Editing a nanobody against bacterial GlpE

The target is the bacterial thiosulfate sulfurtransferase GlpE: MDQYSCISTAQALELLKKDATVADIRDQQSFVAGHMPHAVNVNNDNLHQFMQDADMDKPLLVCCYHGISSQSAAQFLVQQGFDEVYSVNGGFEAWRVDFPDQCEK

The starting nanobody, numbered sequentially along its chain: QLQLVESGGGLVQAGGSLRLSCTASGSIGAAGWFRQGPGKEREFVASISFRGTKTYYADSVKGRFTISRDNAKNTLYLQMNSLKSEDTAVYYCAAKRLSISPDSGIHWGKGTRVTVSS

Predicted structure:
Amino acid sequence: MDQYSCISTAQALELLKKDATVADIRDQQSFVAGHMPHAVNVNNDNLHQFMQDADMDKPLLVCCYHGISSQSAAQFLVQQGFDEVYSVNGGFEAWRVDFPDQCEK
Amino acid sequence: QLQLVESGGGLVQAGGSLRLSCTASGSIGAAGWFRQGPGKEREFVASISFRGTKTYYADSVKGRFTISRDNAKNTLYLQMNSLKSEDTAVYYCAAKRLSISPDSGIHWGKGTRVTVSS
Repeated sequence: MDQYSCISTAQALELLKKDATVADIRDQQSFVAGHMPHAVNVNNDNLHQFMQDADMDKPLLVCCYHGISSQSAAQFLVQQGFDEVYSVNGGFEAWRVDFPDQCEK
Repeated sequence: QLQLVESGGGLVQAGGSLRLSCTASGSIGAAGWFRQGPGKEREFVASISFRGTKTYYADSVKGRFTISRDNAKNTLYLQMNSLKSEDTAVYYCAAKRLSISPDSGIHWGKGTRVTVSS
């Protein structure tokens, strides 16, 4: 059975160096205020297009506020055909603290 | 509400083929086929991921059945070849709604009857 993995912010940074995609499932205001590099704000309105456009062979990081809802989203996404899916522990709040120089607007 | 409508069932001789279709009223994520034979519990037949890159089959149908999908038409297919009498069942389409929210349940069609005569 296909499964996602939970990873630290440090592990997520290493995956970004390898051209990982980031699905940020937070609300739009939070996303615009700051997000991980390479992030796409994913919601039900654009999910179909995101999944049509995505390279499912690339690592996919799922980012929420605190690393909780991203786990359910990661499980959903691995079931849709993504080969390698990760939930970021601590979410963007941990990312912002750990890597303040690695936030985009 | 997401609705799933199956079609393509019917009576076919053993060794023959049928193609089932399932049309959804909206976008669907992971989807599959289940069947329920006379006096039996509903059982898994096949499933497919959103992009069609991952497919799964029950051992009893591997090599004979092929699942596919057309996302532009919101349609799921099951090609059934080399049919056997034990394939006689009502075939149900099942799908998850395409939603990033954790509340997604499985939606079911009403089924289409397949009868394989010897």

Every structure and binding effect described here is computed, not measured.

Q: What does Ser49→Met + Arg51→Lys do for the starting nanobody?

A: The modelled interaction gets stronger, and this becomes the working design. Met49 keeps serine's contact with target Gln80 and also reaches Gly81. Lys51 hydrogen-bonds to the target backbone at Gln52 and Ala54, where arginine used Met51 and Ala54. Binder Ser27 and Asn71 gain hydrogen bonds to target His48, so the benefit may be spread across the interface.

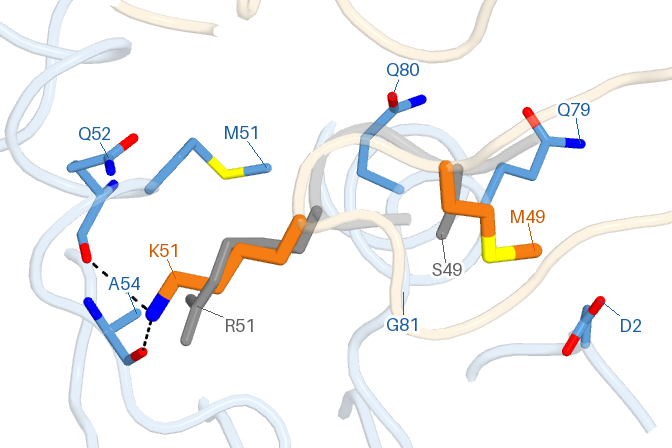
Ser49→Met + Arg51→Lys near target Gln52, Ala54, Gln80 and Gly81, with old side chains gray, new ones orange and target residues blue. These views use one predicted model apiece and draw its polar contacts as dashes; the description keeps to bonds found in a majority of the models.

Q: How does Met49→Asn + Lys54→Arg + Ile100→Ser compare?

A: Predicted affinity is far lower, and no reliable complex emerges. Ile100 rests against target Ile25, Leu47, Ala73 and Leu77. A small, polar serine would probably leave this hydrophobic patch uncovered, though the other edits may contribute.

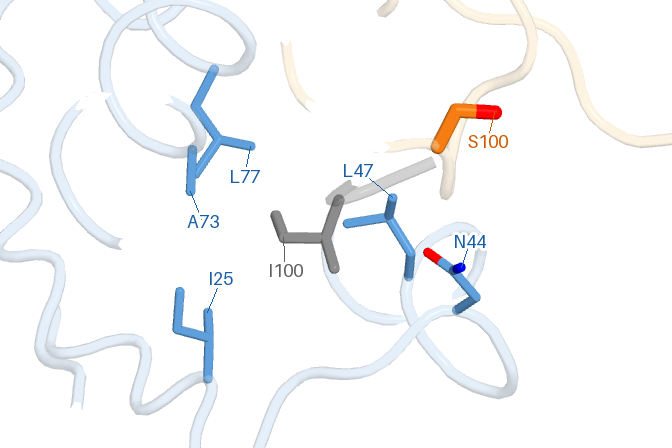
Ile100→Ser laid onto the earlier pose, beside target Ile25, Leu47, Ala73 and Leu77.

Q: What about Met49→Asn + Arg97→Thr?

A: It underperforms in silico. Methionine lies against target Gln80 and Gly81, which the shorter asparagine only grazes, while position 97 stays at the fringe of target Phe76. Binder Asn71 also loses its bond to target His48. These losses may outweigh a new contact between binder Ile100 and target Phe76.

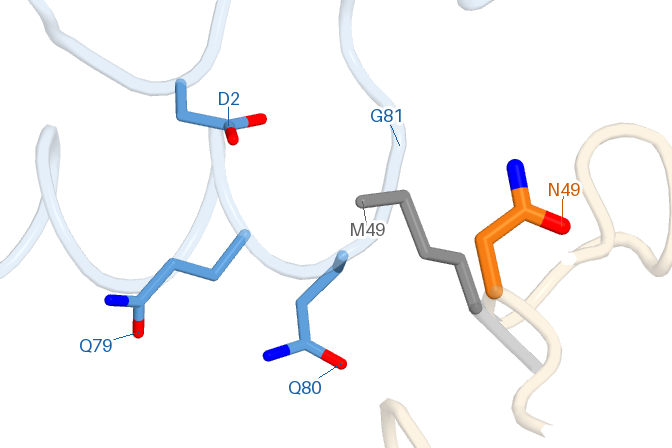
Met49→Asn beside target Gln79, Gln80 and Gly81.

Q: What follows from Gly29→Asp + Ile100→Tyr?

A: By the model, the nanobody is much less likely to bind, and its placement is uncertain. Tyrosine could push a hydroxyl into the hydrophobic patch, while aspartate adds bulk and charge where glycine just skims target Gln80. Either could be costly.

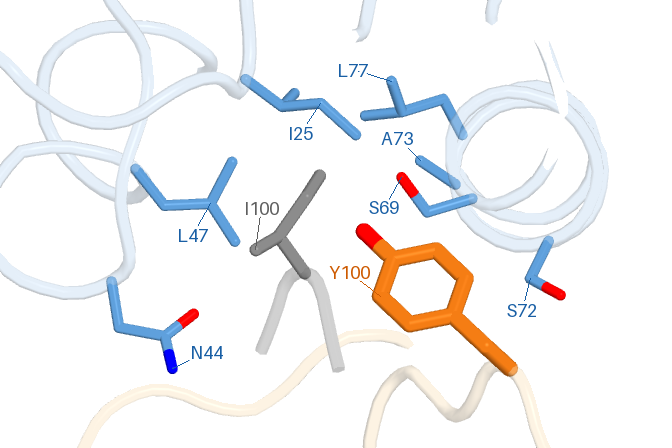
Ile100→Tyr laid onto the earlier pose, among target Leu47, Ser69, Ser72 and Ala73.

Q: How does Lys51→Gln + Lys54→His + Leu98→Phe fare?

A: The modelled interaction gets much weaker, leaving no dependable structure. Two positive charges are largely removed, including the one that pairs Lys54 with target Asp83. Leu98 fits among target Leu47, His48, Met51 and Phe76, where a rigid ring may be too bulky.

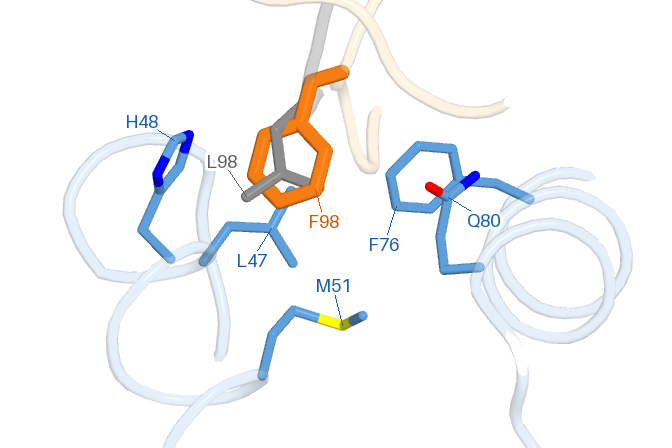
Leu98→Phe among target Leu47, His48, Met51 and Phe76.

Q: Where does Ala30→Pro + Lys54→Arg + Ile100→Phe lead?

A: Predicted affinity is higher, and all three edits enter the working design. Phe100 keeps the backbone hydrogen bond to target Asn44 and the contacts with Leu47, Ala73 and Leu77, trading Ile25 for Val42, Asn43 and Phe76. Arg54 preserves the salt bridge to target Asp83, while Pro30 gives up alanine's backbone bond to target Gln80. The ring's broader coverage is plausibly helpful, but its share cannot be separated.

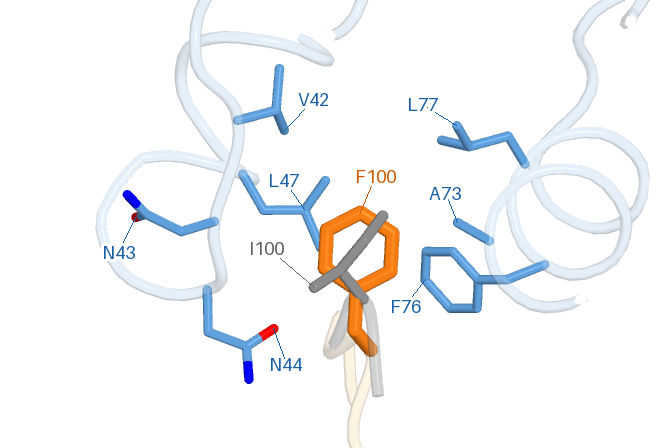
Ile100→Phe against target Val42, Asn44, Leu47, Phe76 and Leu77.

Q: What happens with Ser99→Thr + Phe100→Asn?

A: It underperforms heavily in silico, and the model cannot place it with confidence. Asparagine's polar amide seems a poor substitute for a ring on the hydrophobic patch. Threonine retains a hydroxyl, but its branching might disturb the hydrogen bond Ser99 makes to target Asn44.

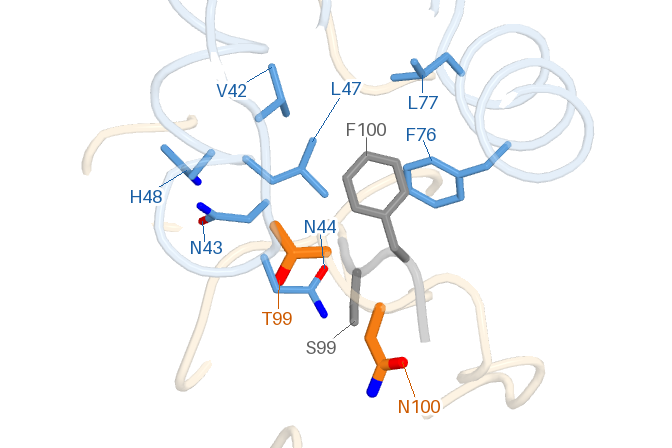
Ser99→Thr + Phe100→Asn laid onto the earlier pose, near target Asn44, Leu47 and Phe76.

Q: And with Met49→Asp + Leu98→Ile?

A: Predicted affinity is much lower, with no trustworthy pose. Aspartate may bury a charge where methionine meets target Gln80. Isoleucine is as hydrophobic as leucine but branches closer to the backbone, which could spoil the fit against target Leu47, His48 and Met51.

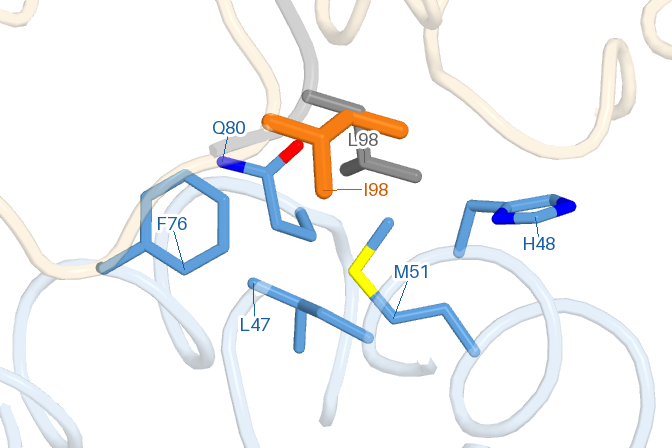
Leu98→Ile beside target Leu47, His48 and Met51.

Q: What does Lys51→Arg + Phe100→Gly bring?

A: Binding becomes far less likely, by the model, and no clear arrangement is found. Arginine was already accommodated at 51 in the starting nanobody, so suspicion falls on glycine, which has no side chain to cover the patch and may loosen the loop.

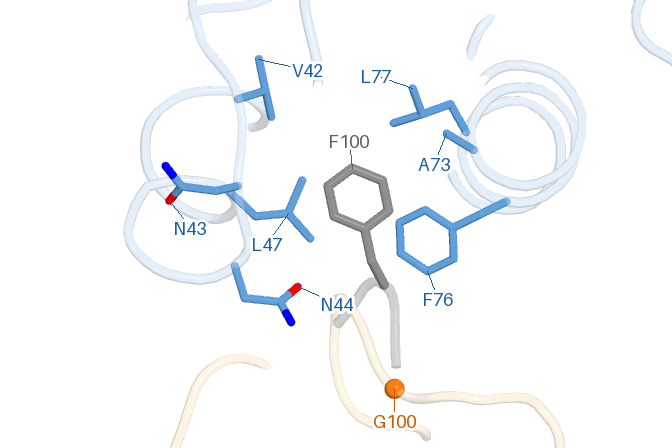
Phe100→Gly laid onto the earlier pose, facing target Val42, Leu47 and Phe76.

Q: How about Phe50→Trp + Phe100→Gly?

A: The modelled interaction is far weaker, again without a credible complex. Besides removing the ring at 100, this round enlarges the one that sits against target His48, Met51 and Gln52. Tryptophan does not rescue the design, but its own effect remains unknown.

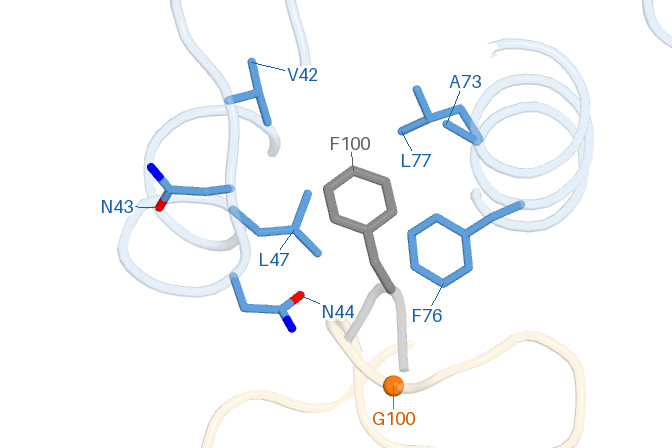
Phe100→Gly laid onto the earlier pose, near target Asn44, Ala73 and Leu77.

Q: What comes of Phe50→Tyr + Leu98→Ile?

A: The pair underperforms by a wide margin in silico. Tyr50 keeps target Met51 but exchanges His48 and Gln52 for Met56 and Gln80. Ile98 holds most of leucine's contacts. Binder Ser27 and Asn71 both lose their bonds to target His48, suggesting that a looser hold there outweighs a new salt bridge from binder Lys51 to target Asp57.

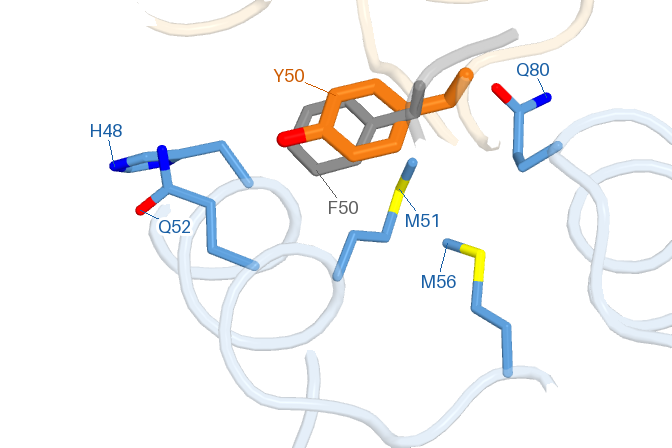
Phe50→Tyr among target His48, Met51, Gln52, Met56 and Gln80.

Q: How does the working design respond to Ser99→Leu + Phe100→Thr?

A: Predicted affinity falls steeply, and the binding mode is unresolved. Leucine lacks the hydroxyl with which serine can bond to target Asn44, and threonine offers the patch much less nonpolar surface than phenylalanine. Both losses may count.

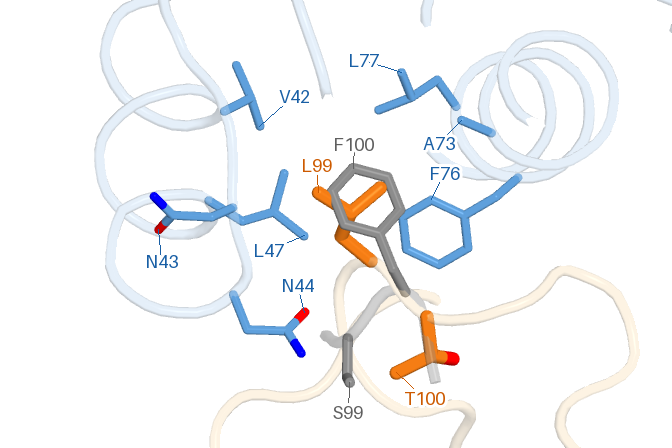
Ser99→Leu + Phe100→Thr near target Asn44, Leu47 and Phe76.

Q: What is the effect of Lys51→Arg + Phe100→Trp?

A: The modelled interaction gets weaker. Yet Trp100 keeps all of phenylalanine's partners and adds target Ile25, and Arg51 trades a bond to target Ala54 for salt bridges with Asp57 and Asp83. The contacts do not explain this result.

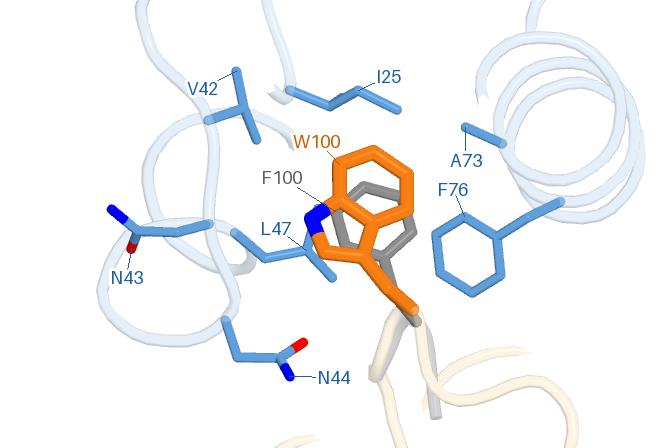
Phe100→Trp against target Ile25, Val42, Leu47 and Phe76.

Q: Where does Gly29→Asp + Leu98→Ile land?

A: It is much less likely to bind, by the model, which settles on no firm pose. Each edit has appeared in an earlier large drop. A charge near target Gln80 or altered branching against target Leu47 and Met51 could be responsible, but neither is tested alone.

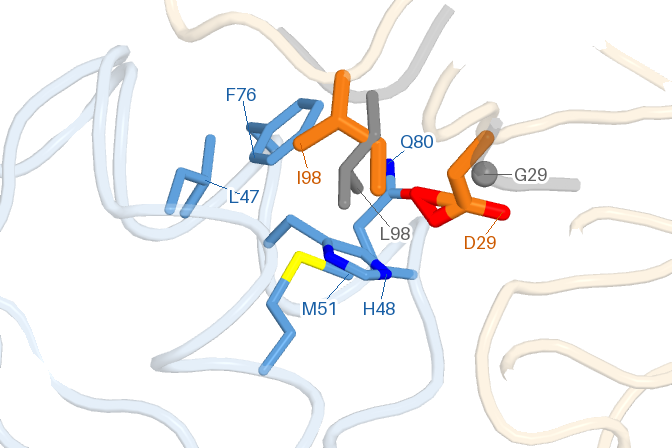
Gly29→Asp + Leu98→Ile near target Leu47, Met51 and Gln80.

Q: What does Phe100→Gly + Ser101→Arg do?

A: It greatly underperforms in silico and yields no convincing complex. Ser101 only brushes target Asn44, and a long, charged arginine there seems unable to replace the hydrophobic contact lost next door.

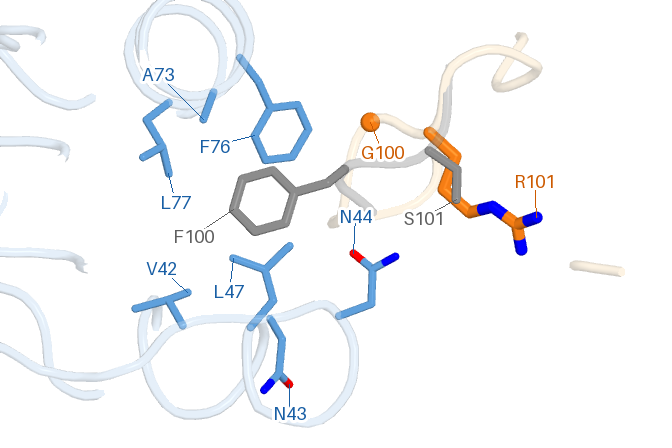
Phe100→Gly + Ser101→Arg laid onto the earlier pose, near target Asn44, Leu47 and Phe76.

Q: How does Met49→Asn + Lys51→Arg turn out?

A: It outperforms the working design in silico and replaces it. Asn49 still touches target Gln80 and adds a hydrogen bond to the backbone of Gln79. Arg51 leaves target Ala54, lies along Met56, Gln80, Gly81 and Phe82, and bonds backbone to backbone with Gln80. Binder Arg54 loses its salt bridge. Both edits appeared in losing rounds, so their value may depend on the residues around them.

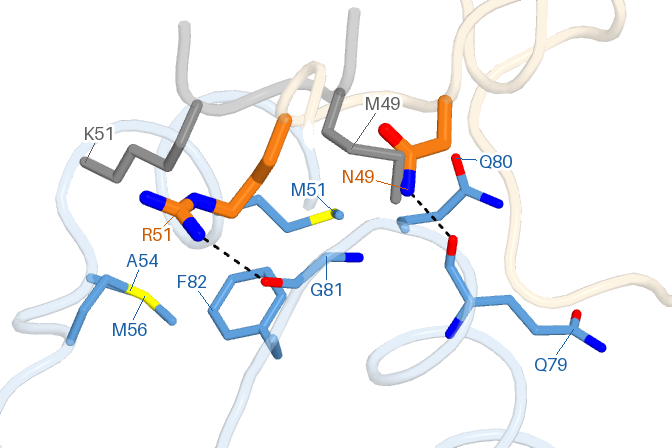
Met49→Asn + Lys51→Arg beside target Met56, Gln79, Gln80, Gly81 and Phe82.

Q: What about Phe100→Ile + Ser104→Thr?

A: Predicted affinity is about the same, and the working design stays. Ile100 misses target Ile25 and Val42, which phenylalanine now reaches, but retains Leu47, Ala73, Phe76 and Leu77 and makes a backbone bond to Asn44. Position 104 has no lasting target contact either way. The patch apparently accepts a hydrophobic side chain without a ring.

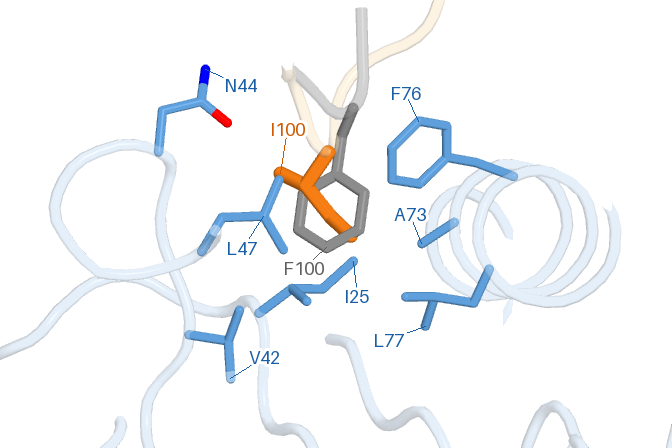
Phe100→Ile among target Leu47, Ala73, Phe76 and Leu77.

Q: What results from Arg51→Asn + Arg54→His?

A: The modelled interaction gets weaker, and neither edit is kept. Asn51 retains the backbone bond to target Gln80 and adds one to Gly81, but no longer lies against Gln80 or Phe82. His54 hydrogen-bonds to target Asp2, which arginine only grazed. The new bonds may not repay the loss of Arg51's long contact surface.

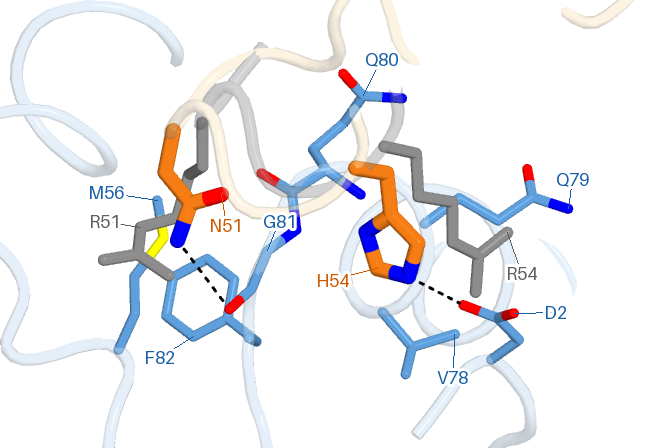
Arg51→Asn + Arg54→His near target Asp2, Met56, Gln80 and Phe82.

The best design overall carries Ala30→Pro + Ser49→Asn + Lys54→Arg + Ile100→Phe, with position 51 back at its original arginine. It far outperforms the starting nanobody in silico, and its interface is predicted with moderate confidence.

Its sequence: QLQLVESGGGLVQAGGSLRLSCTASGSIGPAGWFRQGPGKEREFVASINFRGTRTYYADSVKGRFTISRDNAKNTLYLQMNSLKSEDTAVYYCAAKRLSFSPDSGIHWGKGTRVTVSS

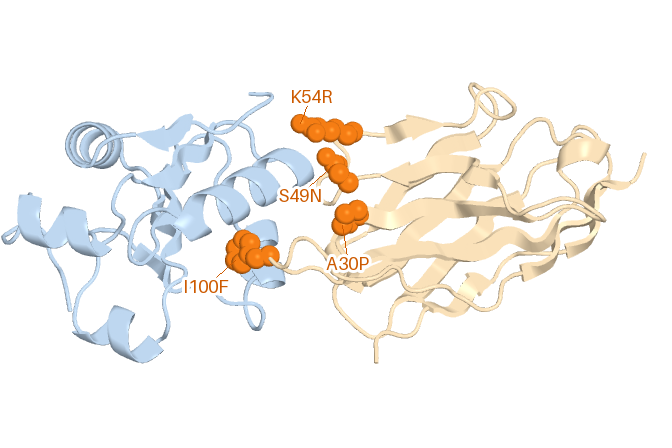
The whole final complex, target pale blue and binder pale orange, with side chains that differ from the start as orange spheres.

The predictions favor a sizeable hydrophobic side chain at binder position 100, phenylalanine or isoleucine, covering target Leu47, Ala73, Phe76 and Leu77. They favor keeping binder Leu98 and Phe50 against target His48 and Met51, with binder Ser27 and Asn71 supplying hydrogen bonds to that histidine. Along target Gln79 to Phe82, they favor binder Asn49 together with Arg51, a short hydrogen-bonding amide and a long side chain that lies across the surface. A salt bridge from position 54 appears dispensable.

Because every round combines edits, the cautions are inferences. The predictions disfavor glycine or polar residues at 100, including tyrosine, and give no encouragement to tryptophan there. They also argue against aspartate at 29 or 49, replacing the basic residues at 51 and 54 together, and even conservative substitutions at 50 and 98, where shape seems to matter alongside hydrophobicity.